# Nanobody substitutions against a DUF6723 family protein

The target was a DUF6723 family protein from *Paraburkholderia tropica*.

Target sequence: MSMRKAQLQAARLNAARGKVRAPTRDDYDVDIHPERIEEGRYYAALRILRTTDGKLIYPFDGCARPGPCTSADEVKEAARSMANELIRADVNDPEA

Starting nanobody, numbered sequentially along the chain: QVQLQESGGGLVQAGGSLRLSCAASGYISRFKIVGWYRQAPGKEREFVAAIHRSGVTLYADSVKGRFTISRDNAKNTVYLQMNSLKPEDTAVYYCAAGNSWAFDNAYWGQGTQVTVSS

Computed backbone of the complex, before any changes:
């Protein structure tokens, strides 16, 4: 079991026991992977995991992927911007 | 117990606009996220747009740039402004109110029909 996976399991156990503190901006793992659909057309796979309790904030079924953009760097920046907005909202009013 | 009521649906020509409203019987602000799904005949219900009570919005790819979701807490209402409508937007539109972006255990309205003619 990887270090990250073990940490997530512990967080989920603590959440089940009601031992979850309010998240801060530093309590989210953000994974961004650009994907080239065709020349000059990129989307990003964006995943946001809240580490205080192991809850997946993004993606959800039907959600838009960041993009399209004309380069990998551009779509990575779009994905980071989206992640920052979602994290800001969640810090202020966390999902249950 | 919360009831959601959609309104503003109808028949419109392609390229036209409609504004849908979702009114709640209780305070809509008690929900962290309010949004819209749609379902066309023979298709699965699909996400359209949602707004967090902080103001953050998310849209499905098929509607980005054409639809705008907004909230008016004073009127206890969430709106979906639909511009540049296409025949593919024809569906029953459902309002949903819940506490996660996935709308787990959300409350759902009865739906309003939107028909876009070519």
């Amino acid at each position: 079991m990887s270090m990250r996976k073990a940490q997530l399991q512990a967080a989920r156990l603590n959440a089940a026991r009601g031992k979850v503190r309010a998240p801060t901006r530093d309590d989210y793992d953000v994974d961004i992977h650009p994907e080239r659909i065709e020349e000059g057309r990129y989307y990003a796979a964006l995943r946001i995991l809240r580490t205080t309790d192991g809850k997946l904030i993004y993606p959800f079924d039907g959600c838009a992927r960041p993009g399209p953009c004309t380069s990998a760097d551009e779509v990575k920046e779009a994905a980071r911007s989206m992640a920052n907005e979602l994290i800001r909202a969640d810090v202020n009013d966390p999902e249950a | 117990q919360v009831q959601l009521q959609e309104s503003g649906g109808g028949l419109v020509q392609a390229g036209g606009s409609l504004r849908l409203s979702c009114a709640a019987s209780g305070y809509i602000s008690r929900f962290k996220i309010v949004g819209w799904y749609r379902q066309a005949p023979g298709k699965e219900r699909e996400f359209v747009a949602a707004i967090h009570r902080s103001g953050v919005t998310l849209y499905a790819d098929s509607v980005k740039g054409r639809f705008t979701i907004s909230r008016d807490n004073a009127k206890n209402t969430v709106y979906l402004q639909m511009n540049s409508l296409k025949p593919e937007d024809t569906a029953v539109y459902y309002c949903a109110a819940g506490n996660s972006w996935a709308f787990d255990n959300a409350y759902w309205g009865q739906g309003t029909q939107v028909t876009v003619s070519s």

Every structure and binding outcome described here comes from computation rather than experiment.

## Design 1: Lys32 to Arg and Tyr59 to His

With Lys32 changed to Arg in CDR1 and Tyr59 to His in CDR2, predicted binding was stronger than for the starting nanobody. Lys32 had rested against target Asp93 and Pro94, forming a salt bridge with the former and a hydrogen bond to the backbone of the latter. Arg32 instead formed salt bridges with target Asp90 and Glu95, hydrogen-bonded to the backbone of Asp93, and lay along Asp93, Pro94 and Glu95. Its broad guanidinium group can serve several acceptors at once, which may suit this acidic stretch.

His59, like the tyrosine before it, only grazed target Ala64, and binder Ser54 lost its packing against target Ala89. The contacts point toward the arginine, but neither substitution was tested alone. Both were carried forward in what became the current lead.

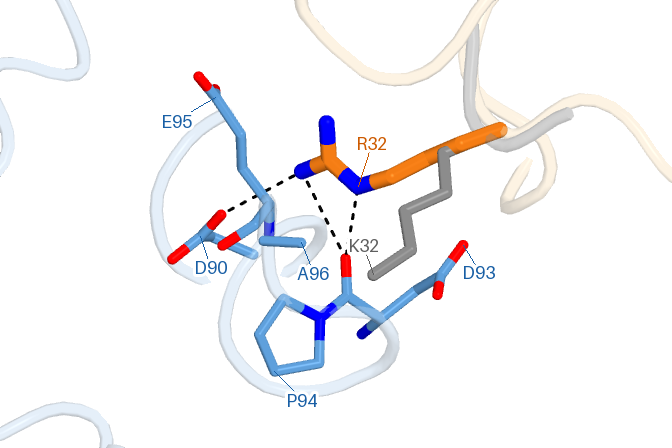
Lys32 to Arg beside target Asp90, Asp93, Pro94, Glu95 and Ala96, with the old side chain in gray, the new one in orange and target residues in blue. Here and below, any dashes link polar atoms that lie close in one sampled model; the description keeps to bonds found in a majority of the models.

## Design 2: Arg32 to Met

Changing Arg32 to Met was predicted to impair binding severely, and no reliable complex emerged. Methionine is long and flexible but uncharged, so it could not reproduce the salt bridges to target Asp90 and Glu95. Length alone was apparently insufficient here, and the arginine stayed.

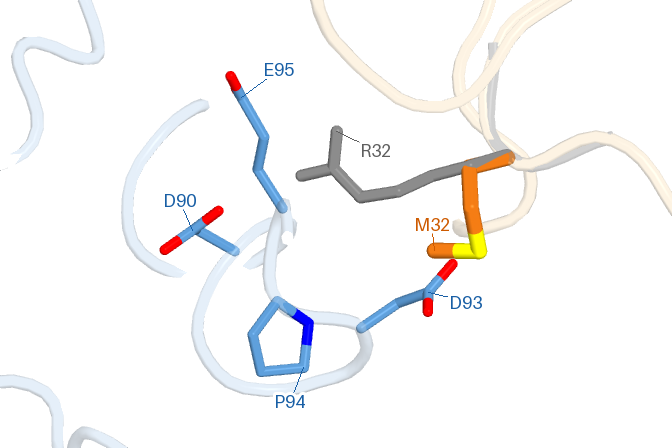
Arg32 to Met, overlaid on the earlier design's pose, with target Asp90, Asp93, Pro94 and Glu95.

## Design 3: Arg32 to Glu

Replacing Arg32 with Glu gave weaker predicted binding than the current lead. The nanobody adopted a different pose, in which Glu32 had no consistent contact with the target. A carboxylate in the arginine's place would have faced target Asp90, Asp93 and Glu95, so repulsion may have disfavored the original arrangement. The penalty was smaller than with methionine, but it applied to another pose and did not imply that the acidic patch accepted a negative charge. The substitution was dropped.

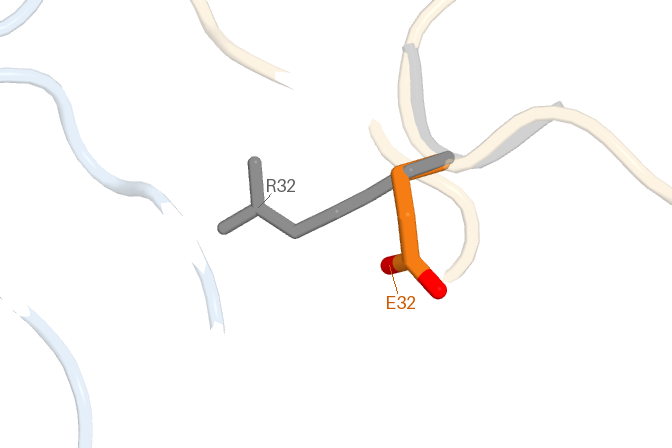
Arg32 to Glu, with the old binder overlaid on the new pose and no target residue near enough to draw.

## Design 4: His52 to Lys

Predicted binding was much weaker when His52 in CDR2 became Lys. The histidine had packed against target Ala89 and Asp93, where a helix gives way to a loop, whereas the variant could not be placed with confidence. Although lysine might seem a good partner for an aspartate, the compact imidazole ring probably supplied a fit that a flexible charged chain could not. His52 was retained.

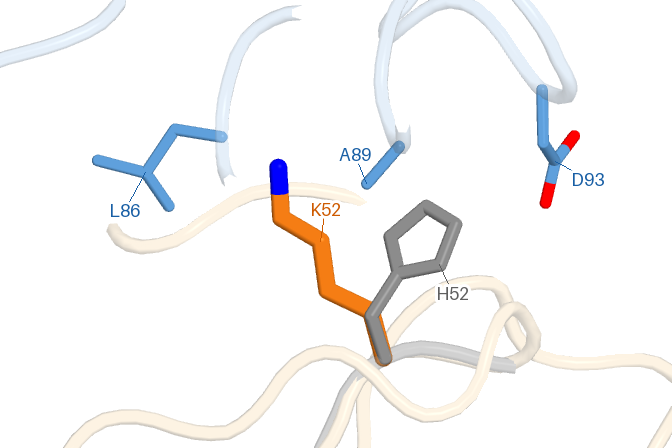
His52 to Lys, overlaid on the earlier design's pose, with target Leu86, Ala89 and Asp93.

## Design 5: Leu58 to Tyr

Substituting Tyr for Leu58 in CDR2 was predicted to impair binding greatly. The leucine had sat against target Phe60 and Leu86, bridging hydrophobic side chains from a loop and a helix. The tyrosine variant yielded no dependable pose. A larger, rigid ring with a polar hydroxyl may have been a poor match for this surface, and the current lead kept its leucine.

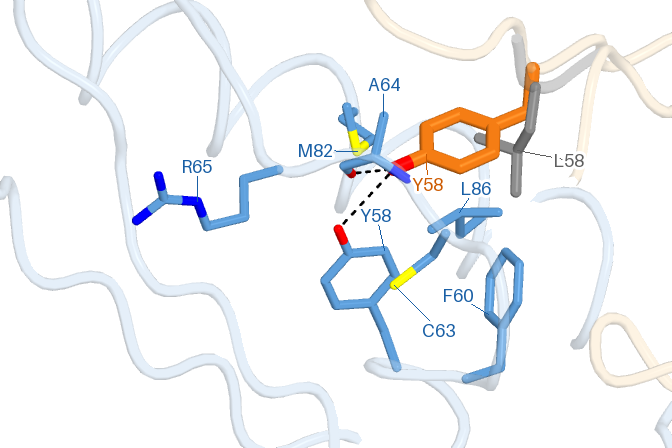
Binder Leu58 to Tyr, shown with target Tyr58, Phe60, Cys63, Ala64, Arg65, Met82 and Leu86.

## Design 6: Arg32 to Ser and Ala102 to Tyr

Combining Arg32 to Ser with Ala102 to Tyr in CDR3 made predicted binding much weaker, and the pose became uncertain. Serine lacked the reach and charge for the arginine's salt bridges, while tyrosine added considerable bulk where the alanine had touched target Phe60. The earlier results at position 32 suggested that losing the arginine could suffice, but the effects could not be separated. Neither substitution was kept.

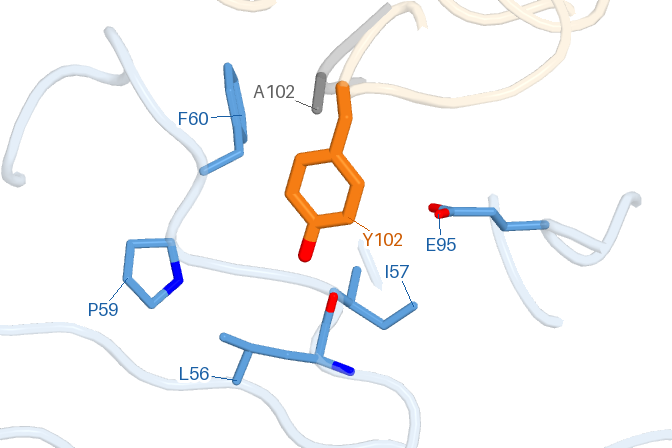
Binder Ala102 to Tyr, overlaid on the earlier design's pose, with target Leu56, Ile57, Pro59, Phe60 and Glu95.

## Design 7: Ala102 to Val

On its own, Ala102 to Val was predicted to impair binding. Valine packed against target Phe60 just as alanine had. Elsewhere, binder Phe47 gained contact with target Cys63, binder Ser54 with target Ala89, and binder Lys64 hydrogen-bonded to the backbone of target Arg65. These gains did not explain the decline. Position 102 may simply have favored a small side chain, and the alanine remained.

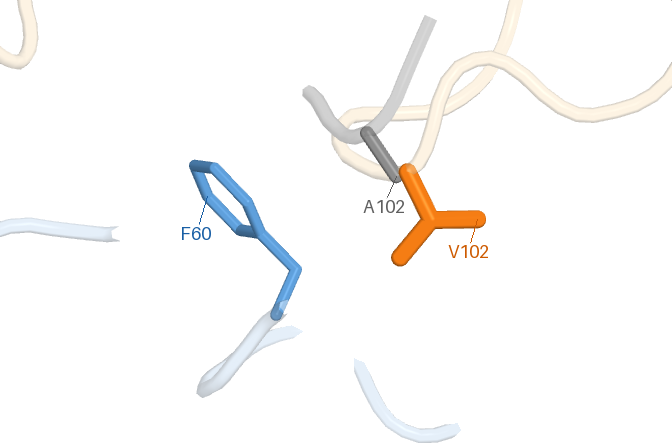
Ala102 to Val next to target Phe60.

## Design 8: Ser100 to Leu

Exchanging Ser100 in CDR3 for Leu led to weaker predicted binding. Both side chains lay against target Glu95, so the larger one found no new partner, and framework residue Asp61 of the binder lost contact with target Ala64. A small polar group was plausibly a better neighbor for the glutamate than a hydrophobic one. The current lead was unchanged.

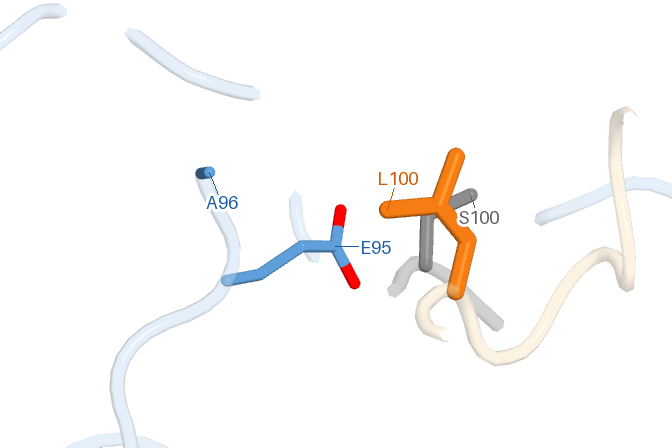
Ser100 to Leu with target Glu95 and Ala96.

## Design 9: Val56 to Leu

Changing Val56 to Leu in CDR2 was predicted to improve binding greatly. Valine had packed against Glu85 and Ala89 on the target helix; leucine kept Glu85 and traded Ala89 for Leu86. Its extra reach probably let it join the hydrophobic cluster that binder Leu58 and Trp101 formed around that target leucine.

Backbone hydrogen bonds also appeared, from binder Asp61 to target Arg65 and from binder Asn99 to target Ala96, suggesting that the whole nanobody had settled more closely. This design became the current lead.

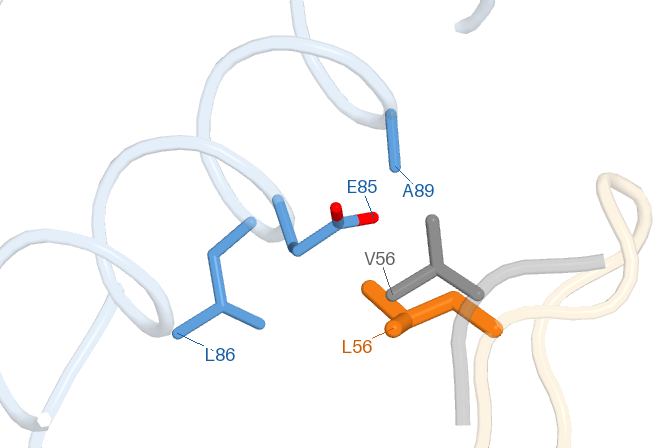
Val56 to Leu with target Glu85, Leu86 and Ala89.

## Design 10: Leu58 to Phe and Asn99 to Gly

When Leu58 became Phe and Asn99 in CDR3 became Gly, predicted binding was far weaker than for the current lead. No trustworthy pose was found. Phenylalanine again put a ring where leucine had fitted against target Phe60 and Leu86. Glycine removed the side chain of a residue that had packed against target Glu95 and Ala96 and hydrogen-bonded to the Ala96 backbone, and it may have loosened CDR3. Either change could have been responsible, and both were discarded.

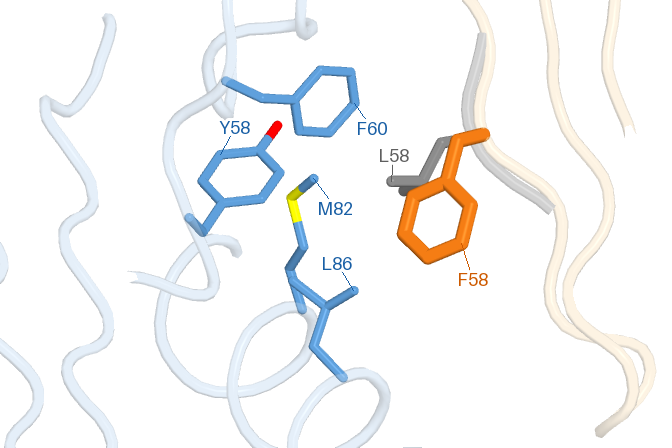
Binder Leu58 to Phe, overlaid on the earlier design's pose, with target Tyr58, Phe60, Met82 and Leu86.

## Design 11: Phe31 to Tyr

The substitution of Tyr for Phe31 in CDR1 left predicted binding essentially unchanged. Neither ring made lasting contact with the target, so the added hydroxyl apparently had nothing there to engage. The current lead kept Phe31.

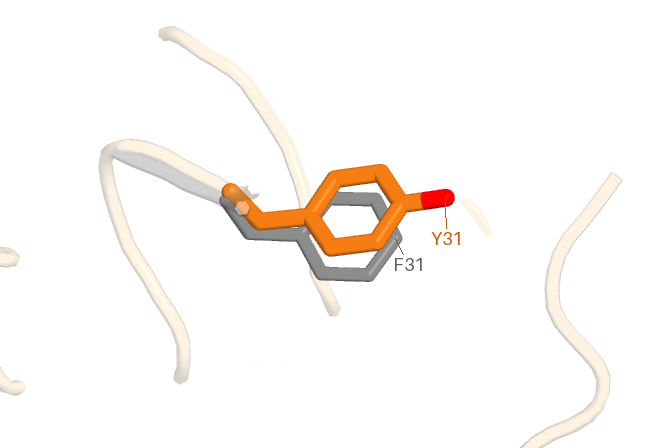
Phe31 to Tyr, with no target residue near enough to draw.

## Design 12: Arg53 to Tyr

Replacing Arg53 in CDR2 with Tyr was predicted to impair binding sharply. The arginine had formed a salt bridge with target Asp93, and without it the complex could not be modelled reliably. Tyrosine can donate a hydrogen bond but carries no positive charge, which was probably what the aspartate required. Arg53 stayed.

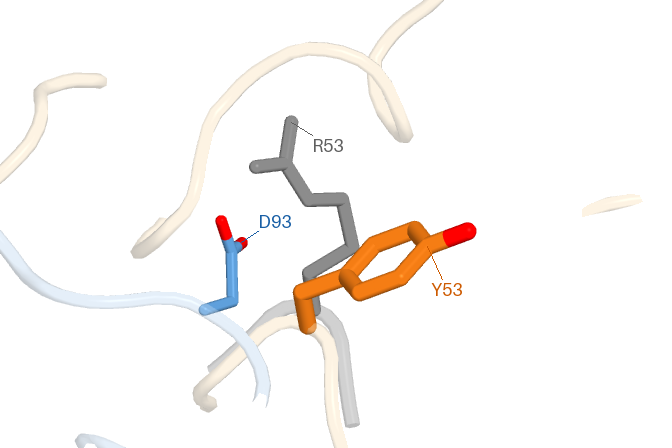
Arg53 to Tyr beside target Asp93.

## Design 13: Arg32 to Pro

With Pro in place of Arg32, predicted binding was much weaker, and no convincing pose remained. Proline could offer neither the salt bridges to target Asp90 and Glu95 nor the hydrogen bond to the Asp93 backbone, and it may also have constrained CDR1. The result agreed with the apparent need for a long, positive side chain here, and the proline was not adopted.

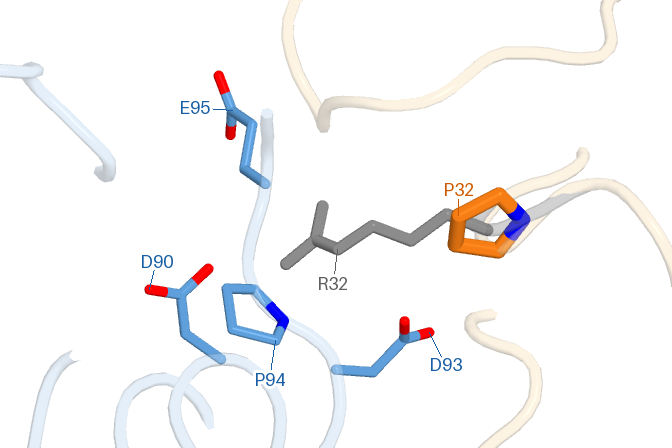
Arg32 to Pro, overlaid on the earlier design's pose, with target Asp90, Asp93, Pro94 and Glu95.

## Design 14: Arg53 to Val

Changing Arg53 to Val made predicted binding far weaker. Valine still touched target Asp93 but could not form a salt bridge. The disruption spread: binder Arg32 lost its salt bridges to target Asp90 and Glu95, and binder His52 lost contact with Asp93. Together with the tyrosine result, this suggested that Arg53 helped hold the acidic loop in register with its other partners. The arginine was again retained.

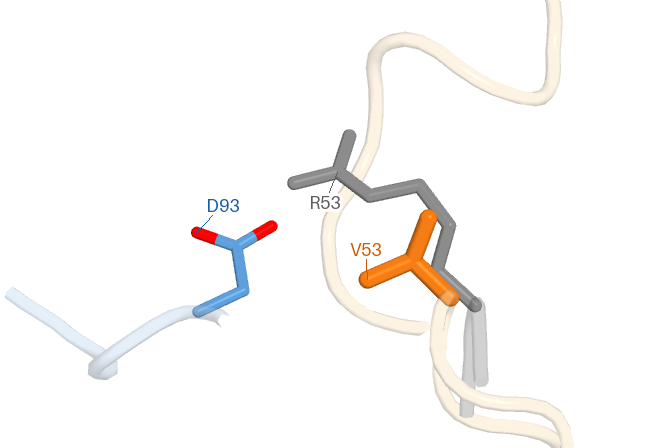
Arg53 to Val beside target Asp93.

## Design 15: Ser54 to Glu and Leu58 to Tyr

Pairing Ser54 to Glu in CDR2 with Leu58 to Tyr was predicted to impair binding severely. Ser54 had only brushed target Ala89; Glu54 packed against target Asn92 but brought its negative charge close to Asp93. The binder's new Tyr58 kept the contacts with target Phe60 and Leu86 and added Met82.

Elsewhere, binder Phe47 parted from target Phe60, binder Ser100 parted from target Glu95, and binder Asp61 lost its hydrogen bond to the backbone of target Arg65. The ring may have been accommodated at the expense of these contacts. Tyrosine alone had already caused a large predicted loss in an earlier lead, so any cost of charge repulsion remained uncertain. Neither substitution was carried forward.

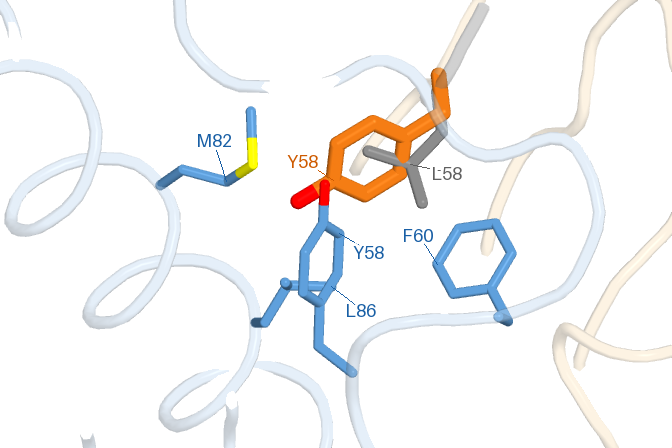
Binder Leu58 to Tyr with target Tyr58, Phe60, Met82 and Leu86.

## Design 16: Phe103 to Leu

Predicted binding was stronger after Phe103 in CDR3 was changed to Leu. Neither residue contacted the target consistently, but the neighboring binder Ala102 regained its packing against target Phe60. The smaller side chain may have let CDR3 sit more favorably, although the contacts did not establish a mechanism. This design became the current lead.

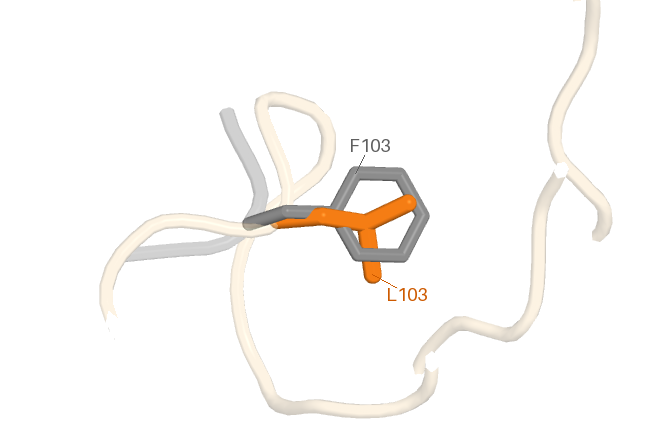
Phe103 to Leu, with no target residue near enough to draw.

## The final design

Design 16 was the best overall. It combined Lys32 to Arg, Val56 to Leu, Tyr59 to His and Phe103 to Leu. Its interface was modelled with confidence, and its predicted binding was much stronger than that of the starting nanobody.

Final sequence: QVQLQESGGGLVQAGGSLRLSCAASGYISRFRIVGWYRQAPGKEREFVAAIHRSGLTLHADSVKGRFTISRDNAKNTVYLQMNSLKPEDTAVYYCAAGNSWALDNAYWGQGTQVTVSS

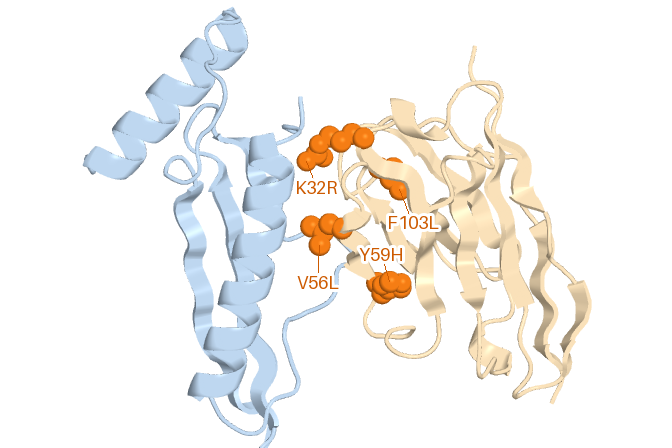
The whole final complex, with the target in pale blue, the binder in pale orange and the side chains that differ from the start as orange spheres.

## What this target wants from a binder

The predictions favored positive charge against the target's acidic stretch of Asp90, Asp93 and Glu95, supplied by arginines at binder positions 32 and 53. Around them, the preferred binder residues were a compact His52 against target Ala89 and Asp93, and a small, polar Ser100 beside target Glu95. Binder Asn99 and Asp61 added hydrogen bonds to the target backbone, though neither was tested alone.

At the hydrophobic patch formed by target Phe60 and Leu86, the predictions favored fit over size: leucines at binder positions 56 and 58, and alanine at 102. Binder Phe47 and Trp101 also covered this patch but were never varied. Just outside the interface, leucine was preferred to phenylalanine at binder position 103.

The predictions argued against neutral or acidic residues at binder position 32, loss of the charge at 53, lysine at 52, an aromatic ring at 58, and larger hydrophobic side chains at 100 and 102. An acidic residue at 54, close to target Asp93, was also suspect, although its effect was never isolated.